# Designing a nanobody against a thioredoxin-like fold domain-containing protein

Target sequence: MSEESEKYEIIMLTQDGCGHCANAKNILKEKIDSGKIIVMDVIKDNQALDLANKYNVRGVPAIILKDKVTQLTESCELSLDGSKIVCKDKEVKL

Starting nanobody, numbered sequentially along the chain: EVQLVESGGGVVQPGGSLRLSCAASGSPSLFDASAWYRQAPGKQRELVALINETHNTESADSVKGRFTISRVNAKDTVYLQMNSLRPEDTALYYCYMGSPRGPTLEFYWGQGTLVTVSS

Folding the sequences together gives this model.
């Protein structure tokens, strides 16, 4: 596990029936099971829909990344192989 | 550009029935999952029912046995059949559709259709 990712609270927004979401959950299973990545469903979880609206997320899978120290929060994308989180001005290794 | 248009809302008496429709325009001939939500004034929005691409459904406990969600993929349309309506079902009802776009599933909301249940 990357030391870099420990700086962040990580929420993955998903939807049941989304093939890329199912794949991402499978790749990231250990981090999800350990609580390092919190998975929320944009249909079933009101909080997820609220986050999607607040950060202008229109597609899943997507990442809400919150810096544990600064509390700065942004939406990011998960790389196709699940190895990193890609944001506007940075990447975070998982 | 995808737009969702809800229709079928109106005023109905308690115990009555109503069928809502949500049609997608400008876009996908397939969608993964869809849902209906409702929001009454001063209340939190509530998931009413959802249907996945294989037509499996879930409903909120408050509407179970009374409301049925269905979909017709050839029309890019999802429906909500509402039976045994109650005053507490009065709300703005709006739909959600998720549609695959490249490596992601994009999701969309309609503006809603009003259902008023009054005696």
């Amino acid at each position: 596990m990357s030391e870099e990712s420990e700086k962040y609270e990580i929420i993955m927004l998903t939807q049941d029936g989304c093939g890329h979401c199912a794949n991402a959950k499978n790749i990231l299973k250990e981090k999800i099971d350990s609580g390092k990545i919190i998975v929320m469903d944009v249909i079933k979880d009101n909080q997820a829909l609220d986050l999607a609206n607040k950060y202008n997320v229109r597609g899943v899978p997507a990442i809400i990344l919150k810096d544990k120290v600064t509390q700065l929060t942004e939406s990011c994308e998960l790389s196709l192989d699940g190895s990193k989180i890609v944001c506007k001005d940075k990447e975070v290794k998982l | 550009e995808v737009q969702l248009v809800e229709s079928g809302g109106g005023v109905v008496q308690p115990g009555g029935s109503l069928r809502l429709s949500c049609a997608a325009s400008g876009s996908p001939s397939l969608f993964d999952a869809s849902a209906w939500y409702r929001q009454a004034p001063g209340k939190q929005r509530e998931l009413v029912a959802l249907i996945n691409e294989t037509h499996n459904t879930e409903s909120a406990d408050s509407v179970k046995g009374r409301f049925t969600i269905s979909r017709v993929n050839a029309k890019d349309t999802v429906y909500l059949q509402m039976n045994s309506l109650r005053p507490e079902d009065t709300a703005l009802y709006y739909c959600y559709m998720g549609s695959p776009r490249g490596p992601t599933l994009e999701f969309y909301w309609g503006q809603g259709t009003l259902v008023t249940v009054s005696s």

All structures and binding effects described here are computed, and none is measured.

## Round 1: T104P/F107K

What do proline and lysine do in the binder's CDR3?

Prediction: Binding is much weaker, and the starting design stays.

The variant has no reliable pose. Originally, Thr104 rests on target Val60, while Phe107 packs against target Val42, Ala52 and Val57 through Val60 and forms a backbone hydrogen bond with Arg58. Lysine may bring charge into this largely nonpolar pocket, and proline may distort the loop; neither is tested alone.

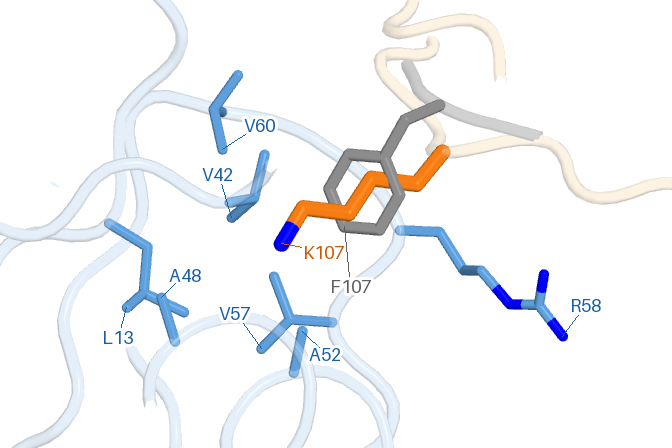
F107K overlaid on the earlier pose near target Val42, Ala52 and Val60, with the old side chain gray, the new one orange and target residues blue. Each close-up shows one of several predicted models, with close polar atoms joined by dashes; a bond that most other predictions lack is treated as absent in the text.

## Round 2: P103V

Does opening the proline ring at binder position 103 matter?

Prediction: Affinity is essentially unchanged, so the substitution is dropped.

Pro103 hydrogen-bonds through its backbone to target His20, whereas valine packs against His20 and Leu80. The exchange seems roughly even.

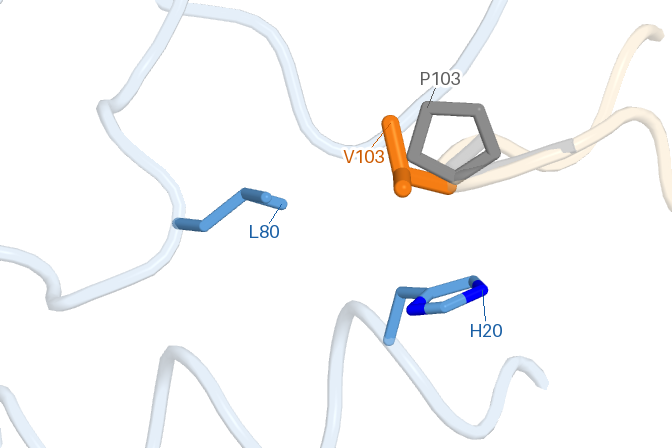
P103V beside target His20 and Leu80.

## Round 3: P100E/T104V

How does CDR3 respond to an added acid and a lost hydroxyl?

Prediction: The pair is expected to enhance affinity and gives the best design so far.

Binder Pro100 has no persistent contact, but glutamate hydrogen-bonds to the backbone of target Gly19. Val104, shaped like threonine but nonpolar, extends packing from target Val60 to Gly59. Either could contribute.

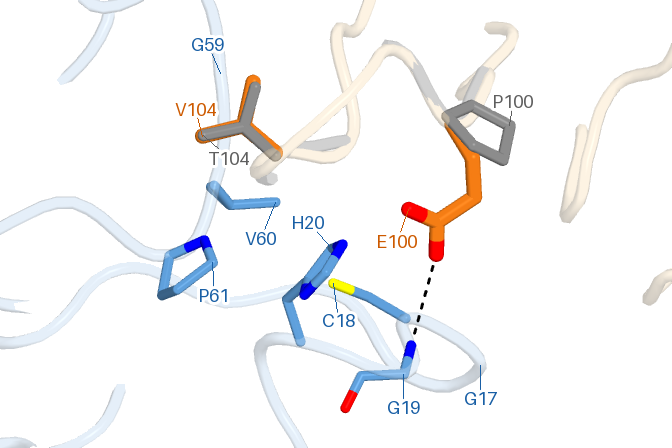
T104V and P100E with target Gly19, Gly59 and Val60.

## Round 4: P103V

Does valine behave differently in this altered loop?

Prediction: The variant performs about equally in silico and is not kept.

Both proline and valine only graze target His20 and Pro61, so little is at stake.

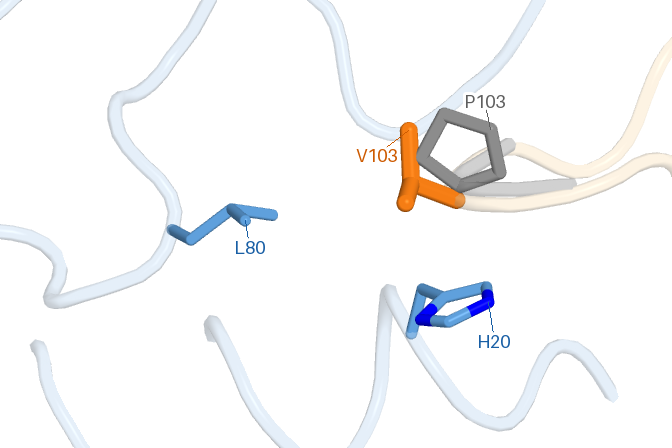
P103V near target His20 and Leu80.

## Round 5: E100R/E106D

What if one CDR3 acid reverses charge and another shortens?

Prediction: Affinity decreases sharply, and both substitutions are discarded.

No dependable pose emerges. Beforehand, binder Glu100 bonds to the backbone of target Gly19, and Glu106 just brushes target Arg58 and Gly59. Arginine may suit the first site poorly, but the effects cannot be separated.

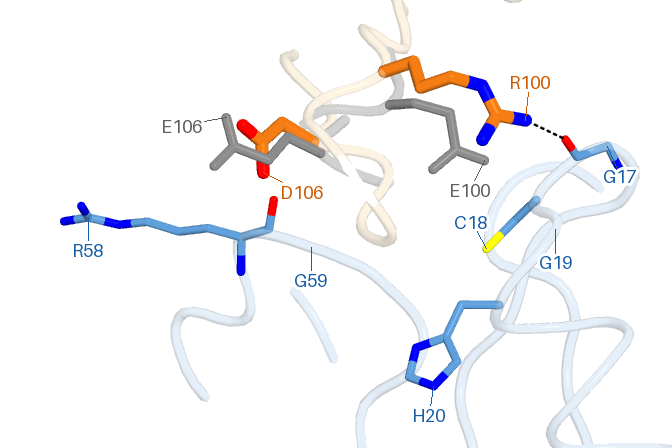
E100R and E106D with target Gly19, Arg58 and Gly59.

## Round 6: E100L

Can leucine stand in for the binder's Glu100?

Prediction: Binding is far weaker, so glutamate remains.

Again the pose is uncertain. Leucine's side chain cannot reproduce the hydrogen bond to target Gly19. Yet the original proline lacks that bond too, so its loss is at most a partial explanation.

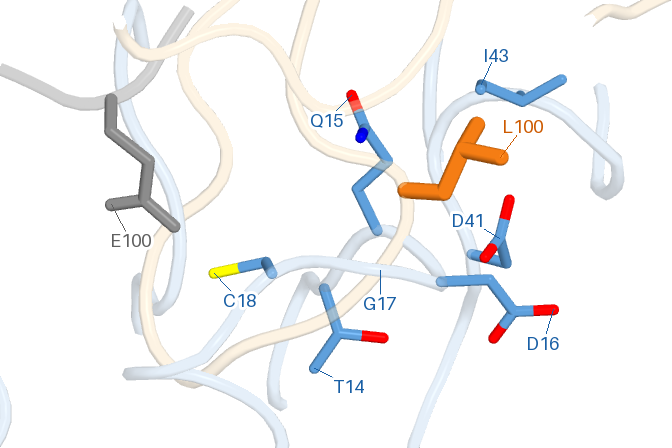
E100L overlaid on the earlier pose near target Gln15, Asp16 and Gly17.

## Round 7: V104S/F107Q

What follows when two nonpolar CDR3 residues turn polar?

Prediction: The variant underperforms badly in silico and is set aside.

It cannot be placed with confidence. The substitutions remove binder Val104 from target Gly59 and Val60, and Phe107 from its pocket. As in round 1, this stretch seems to favor nonpolar packing, though both positions again change together.

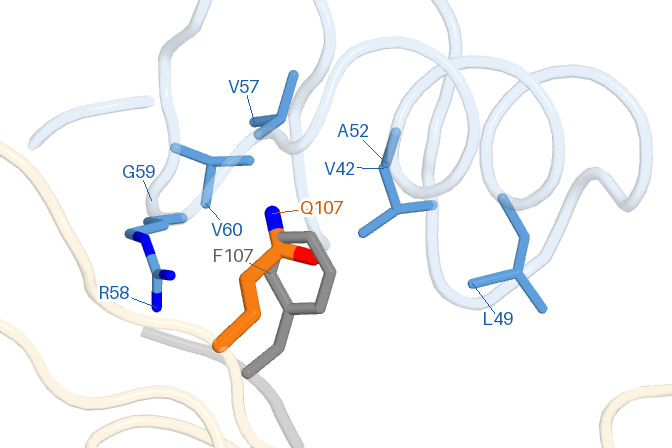
F107Q among target Val42, Ala52, Val57 and Val60.

## Round 8: G98S

What does a small hydroxyl do near the start of CDR3?

Prediction: Affinity increases greatly, making this the best design so far.

Binder Gly98 scarcely reaches target Gln15, while serine hydrogen-bonds to it. Binder Asp32 also gains a bond to Gln15, and Tyr37 now packs on target Leu49. Glutamine's amide both donates and accepts hydrogen bonds, so satisfying it plausibly helps. Binder Glu100 loses its bond to target Gly19, which therefore appears dispensable here.

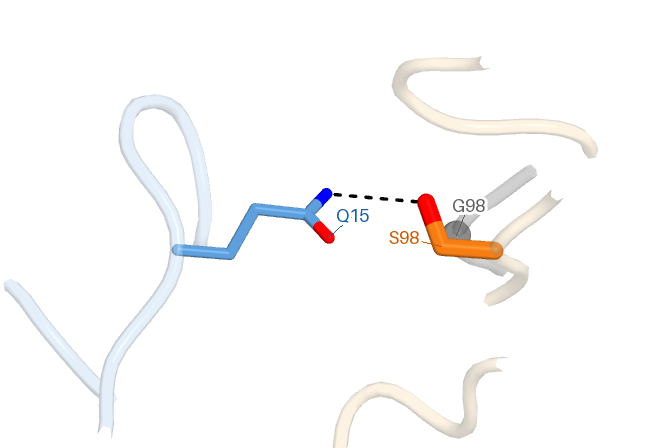
G98S next to target Gln15.

## Round 9: A33E

How does glutamate fare at position 33 in CDR1?

Prediction: It is expected to reduce affinity greatly, and alanine stays.

Binder Ala33 lightly touches target Gln15 and Ile43; glutamate makes no lasting contact. Binder Asp32 loses its bond to Gln15, and Tyr96 its packing on target Val42. The larger side chain may unsettle its neighbors.

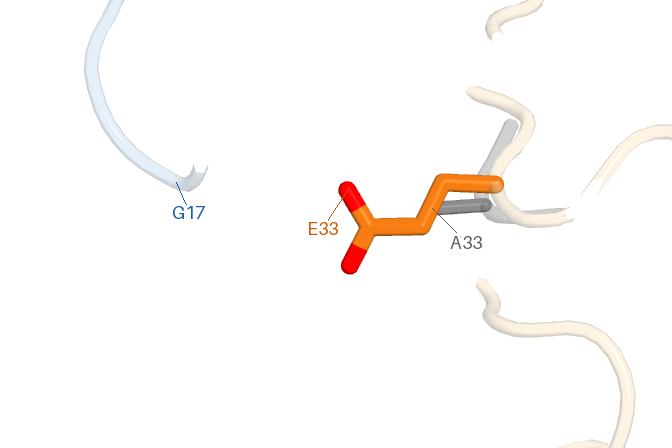
A33E near target Gly17, with the old binder overlaid on the new pose.

## Round 10: A33R/F107L

What about arginine there, together with leucine in the CDR3 pocket?

Prediction: Binding is weaker, and neither substitution is retained.

Binder Arg33 packs on target Gln15, Asp16 and Ile43 and bonds to the Asp16 backbone. Leu107 keeps the backbone bond to target Arg58 and touches Val42, but gives up Ala52, Val57 and Gly59. Binder Tyr96 and Trp109 lose target Val42 and Asn53, respectively. These losses may outweigh the gains.

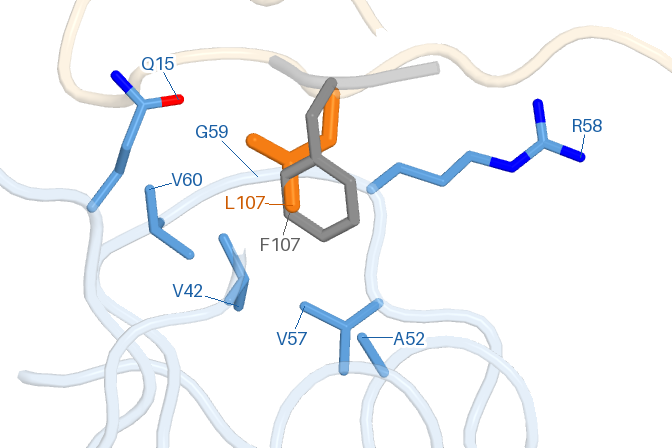
F107L with target Val42, Ala52, Arg58 and Val60.

## Round 11: G102P/P103V

What happens when the CDR3 proline moves one position earlier?

Prediction: The variant outperforms in silico and becomes the best design so far.

Binder position 102 keeps its backbone hydrogen bond to target His20, and Arg101 and Val103 now form such bonds too. Replacing flexible glycine with proline may hold the loop in a suitable shape. P103V alone is neutral in earlier designs, but G102P is never isolated, so the credit goes to the pair.

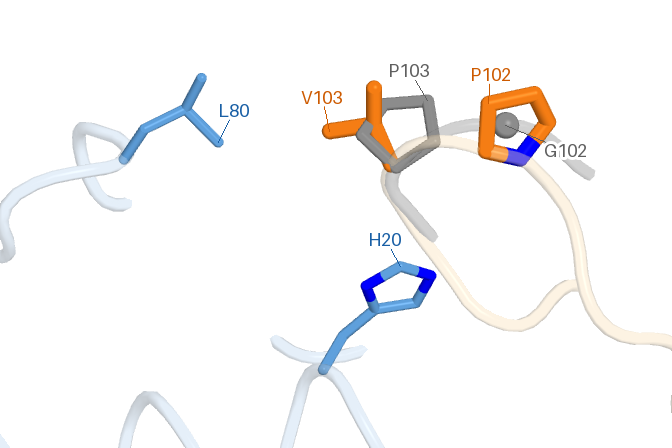
G102P and P103V beside target His20 and Leu80.

## Round 12: L105F

How does an aromatic ring compare with the binder's Leu105?

Prediction: Affinity decreases steeply, so leucine is kept.

Both residues pack on target Gln15, Cys18 and Val60 and share a backbone bond with Val60, so local contacts do not explain the drop. Elsewhere, binder Arg45 loses a bond to the target's Asn46 backbone, and Trp109 leaves target Arg58. The ring may shift the binder.

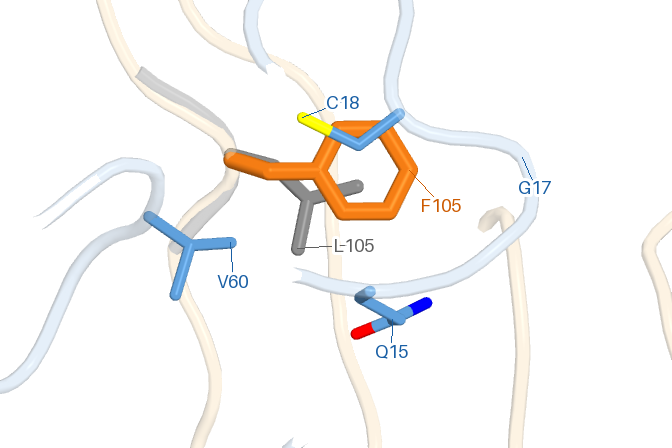
L105F among target Gln15, Cys18 and Val60.

## Round 13: R101G/F107L

What is the effect of shrinking two CDR3 side chains?

Prediction: Binding is about the same, and the pair is not adopted.

Binder Gly101 preserves the backbone bond to target His20, which needs no side chain. Leu107 retains the backbone bond to target Arg58 and packing on Arg58 through Val60, but loses Val42, Ala52 and Val57. Binder Arg45 also loses bonds to target Asn46 and its salt bridge with Asp50. The contacts do not show why these losses cost so little.

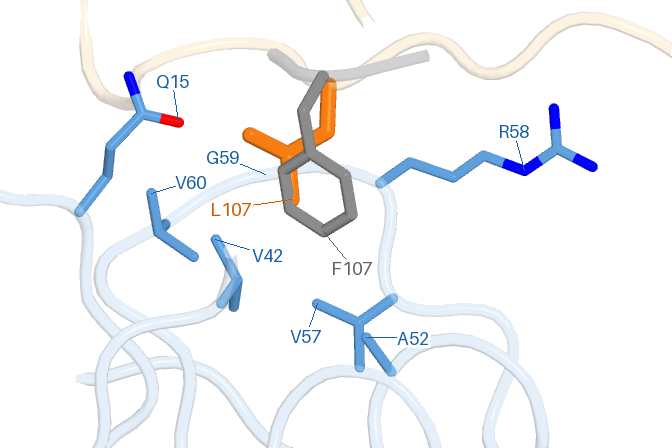
F107L near target Val42, Val57, Arg58 and Val60.

## Round 14: Y96S/S98W

Can the large and small residues at these CDR3 positions trade places?

Prediction: The variant underperforms by a wide margin in silico and is dropped.

Binder Tyr96 bonds to target Gln15 and packs on Gln15, Val42 and Ile43; serine holds none of these. Trp98 merely skims Gln15, so both hydrogen bonds to it disappear. Binder Tyr37 also loses its bond to target Ile43. New packing by binder Tyr108 and Trp109 apparently cannot compensate.

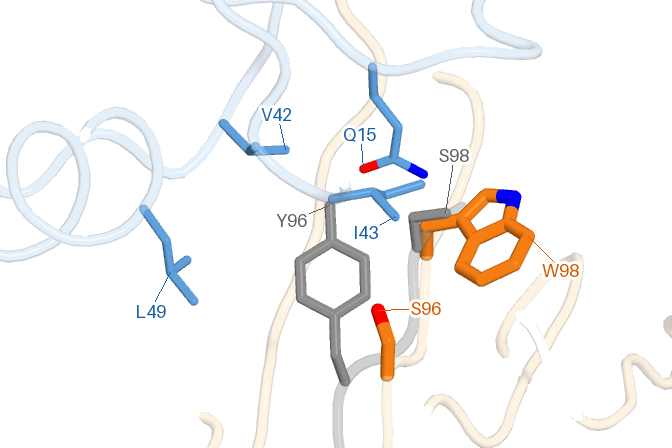
Y96S and S98W with target Gln15, Val42 and Ile43.

## Round 15: D32E/E58K

What comes of lengthening a CDR1 acid and reversing a CDR2 charge?

Prediction: The pair is expected to reduce affinity substantially and is not carried forward.

Binder Asp32 lightly contacts target Gln15 through Gly17, and Glu58 forms a salt bridge with target Lys44. Neither replacement makes a stable contact, and binder Tyr37 and Arg45 lose hydrogen bonds. Repulsion between the two lysines is plausible, though E58K is not tested alone.

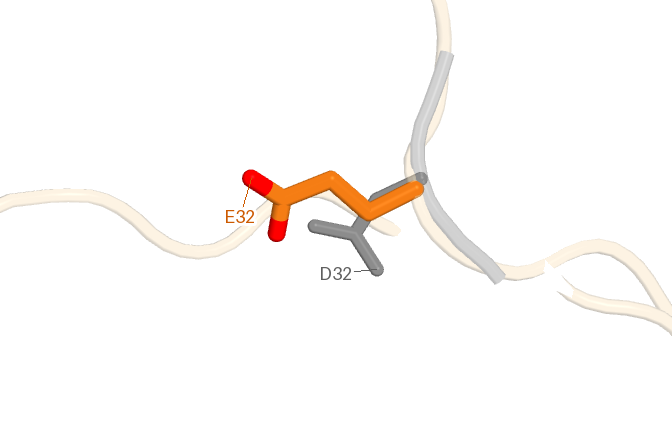
D32E, with the old binder overlaid on the new pose and no target residue close enough to draw.

## Round 16: A33I

Does a larger nonpolar residue suit binder position 33?

Prediction: Affinity decreases, and alanine remains.

Isoleucine packs on target Gln15 and Ile43, which alanine only brushes, but binder Trp109 loses target Arg58. All three larger residues tried here accompany lost contacts elsewhere, suggesting limited room.

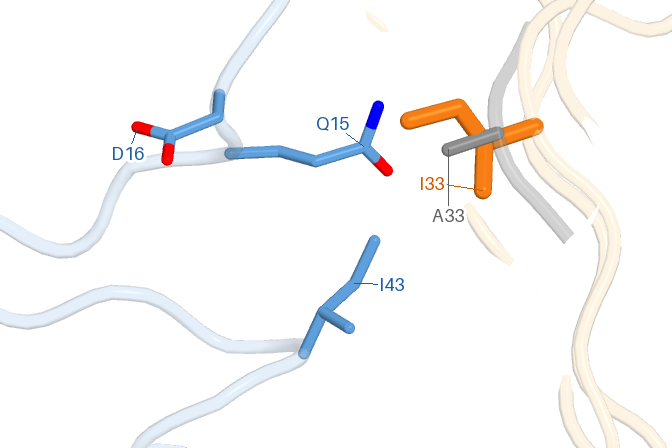
A33I beside target Gln15, Asp16 and Ile43.

## What this target wants from a binder

The best design overall carries G98S/P100E/G102P/P103V/T104V. Its modelled interface is confident, and its predicted binding is much stronger than that of the starting design.

Final sequence: EVQLVESGGGVVQPGGSLRLSCAASGSPSLFDASAWYRQAPGKQRELVALINETHNTESADSVKGRFTISRVNAKDTVYLQMNSLRPEDTALYYCYMSSERPVVLEFYWGQGTLVTVSS

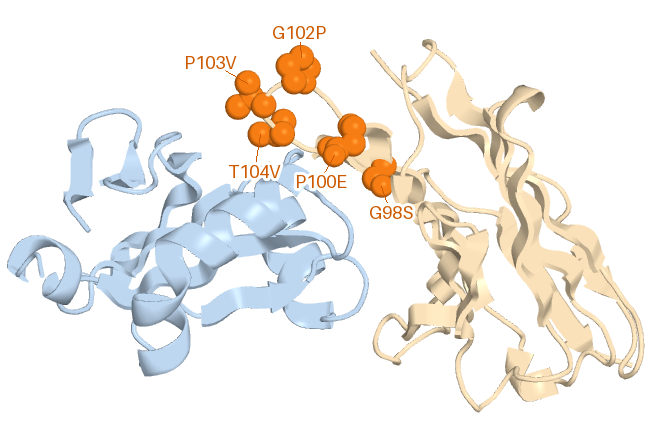
The final complex, with the target pale blue, the binder pale orange and the side chains that differ from the start as orange spheres.

The predictions favor nonpolar binder residues along target Arg58 through Val60: valine at 104, leucine at 105 and phenylalanine at 107, where leucine is tolerated in one pairing. They favor hydrogen bonds to target Gln15 from binder Tyr96 and a small Ser98, and a loop at 101 to 103 that presents its backbone to target His20.

Outside CDR3, the favored design keeps binder Tyr37, Leu47 and Leu50 on target Ile43, and Trp109 on target Leu49. Binder Arg45 and Glu58 pair with target Asp50 and Lys44, respectively.

The predictions argue against enlarging binder Ala33, placing phenylalanine at 105 or putting leucine at 100. From paired substitutions, they also caution against polar residues at 107, arginine at 100, lysine at 58 and swapping the sizes of 96 and 98.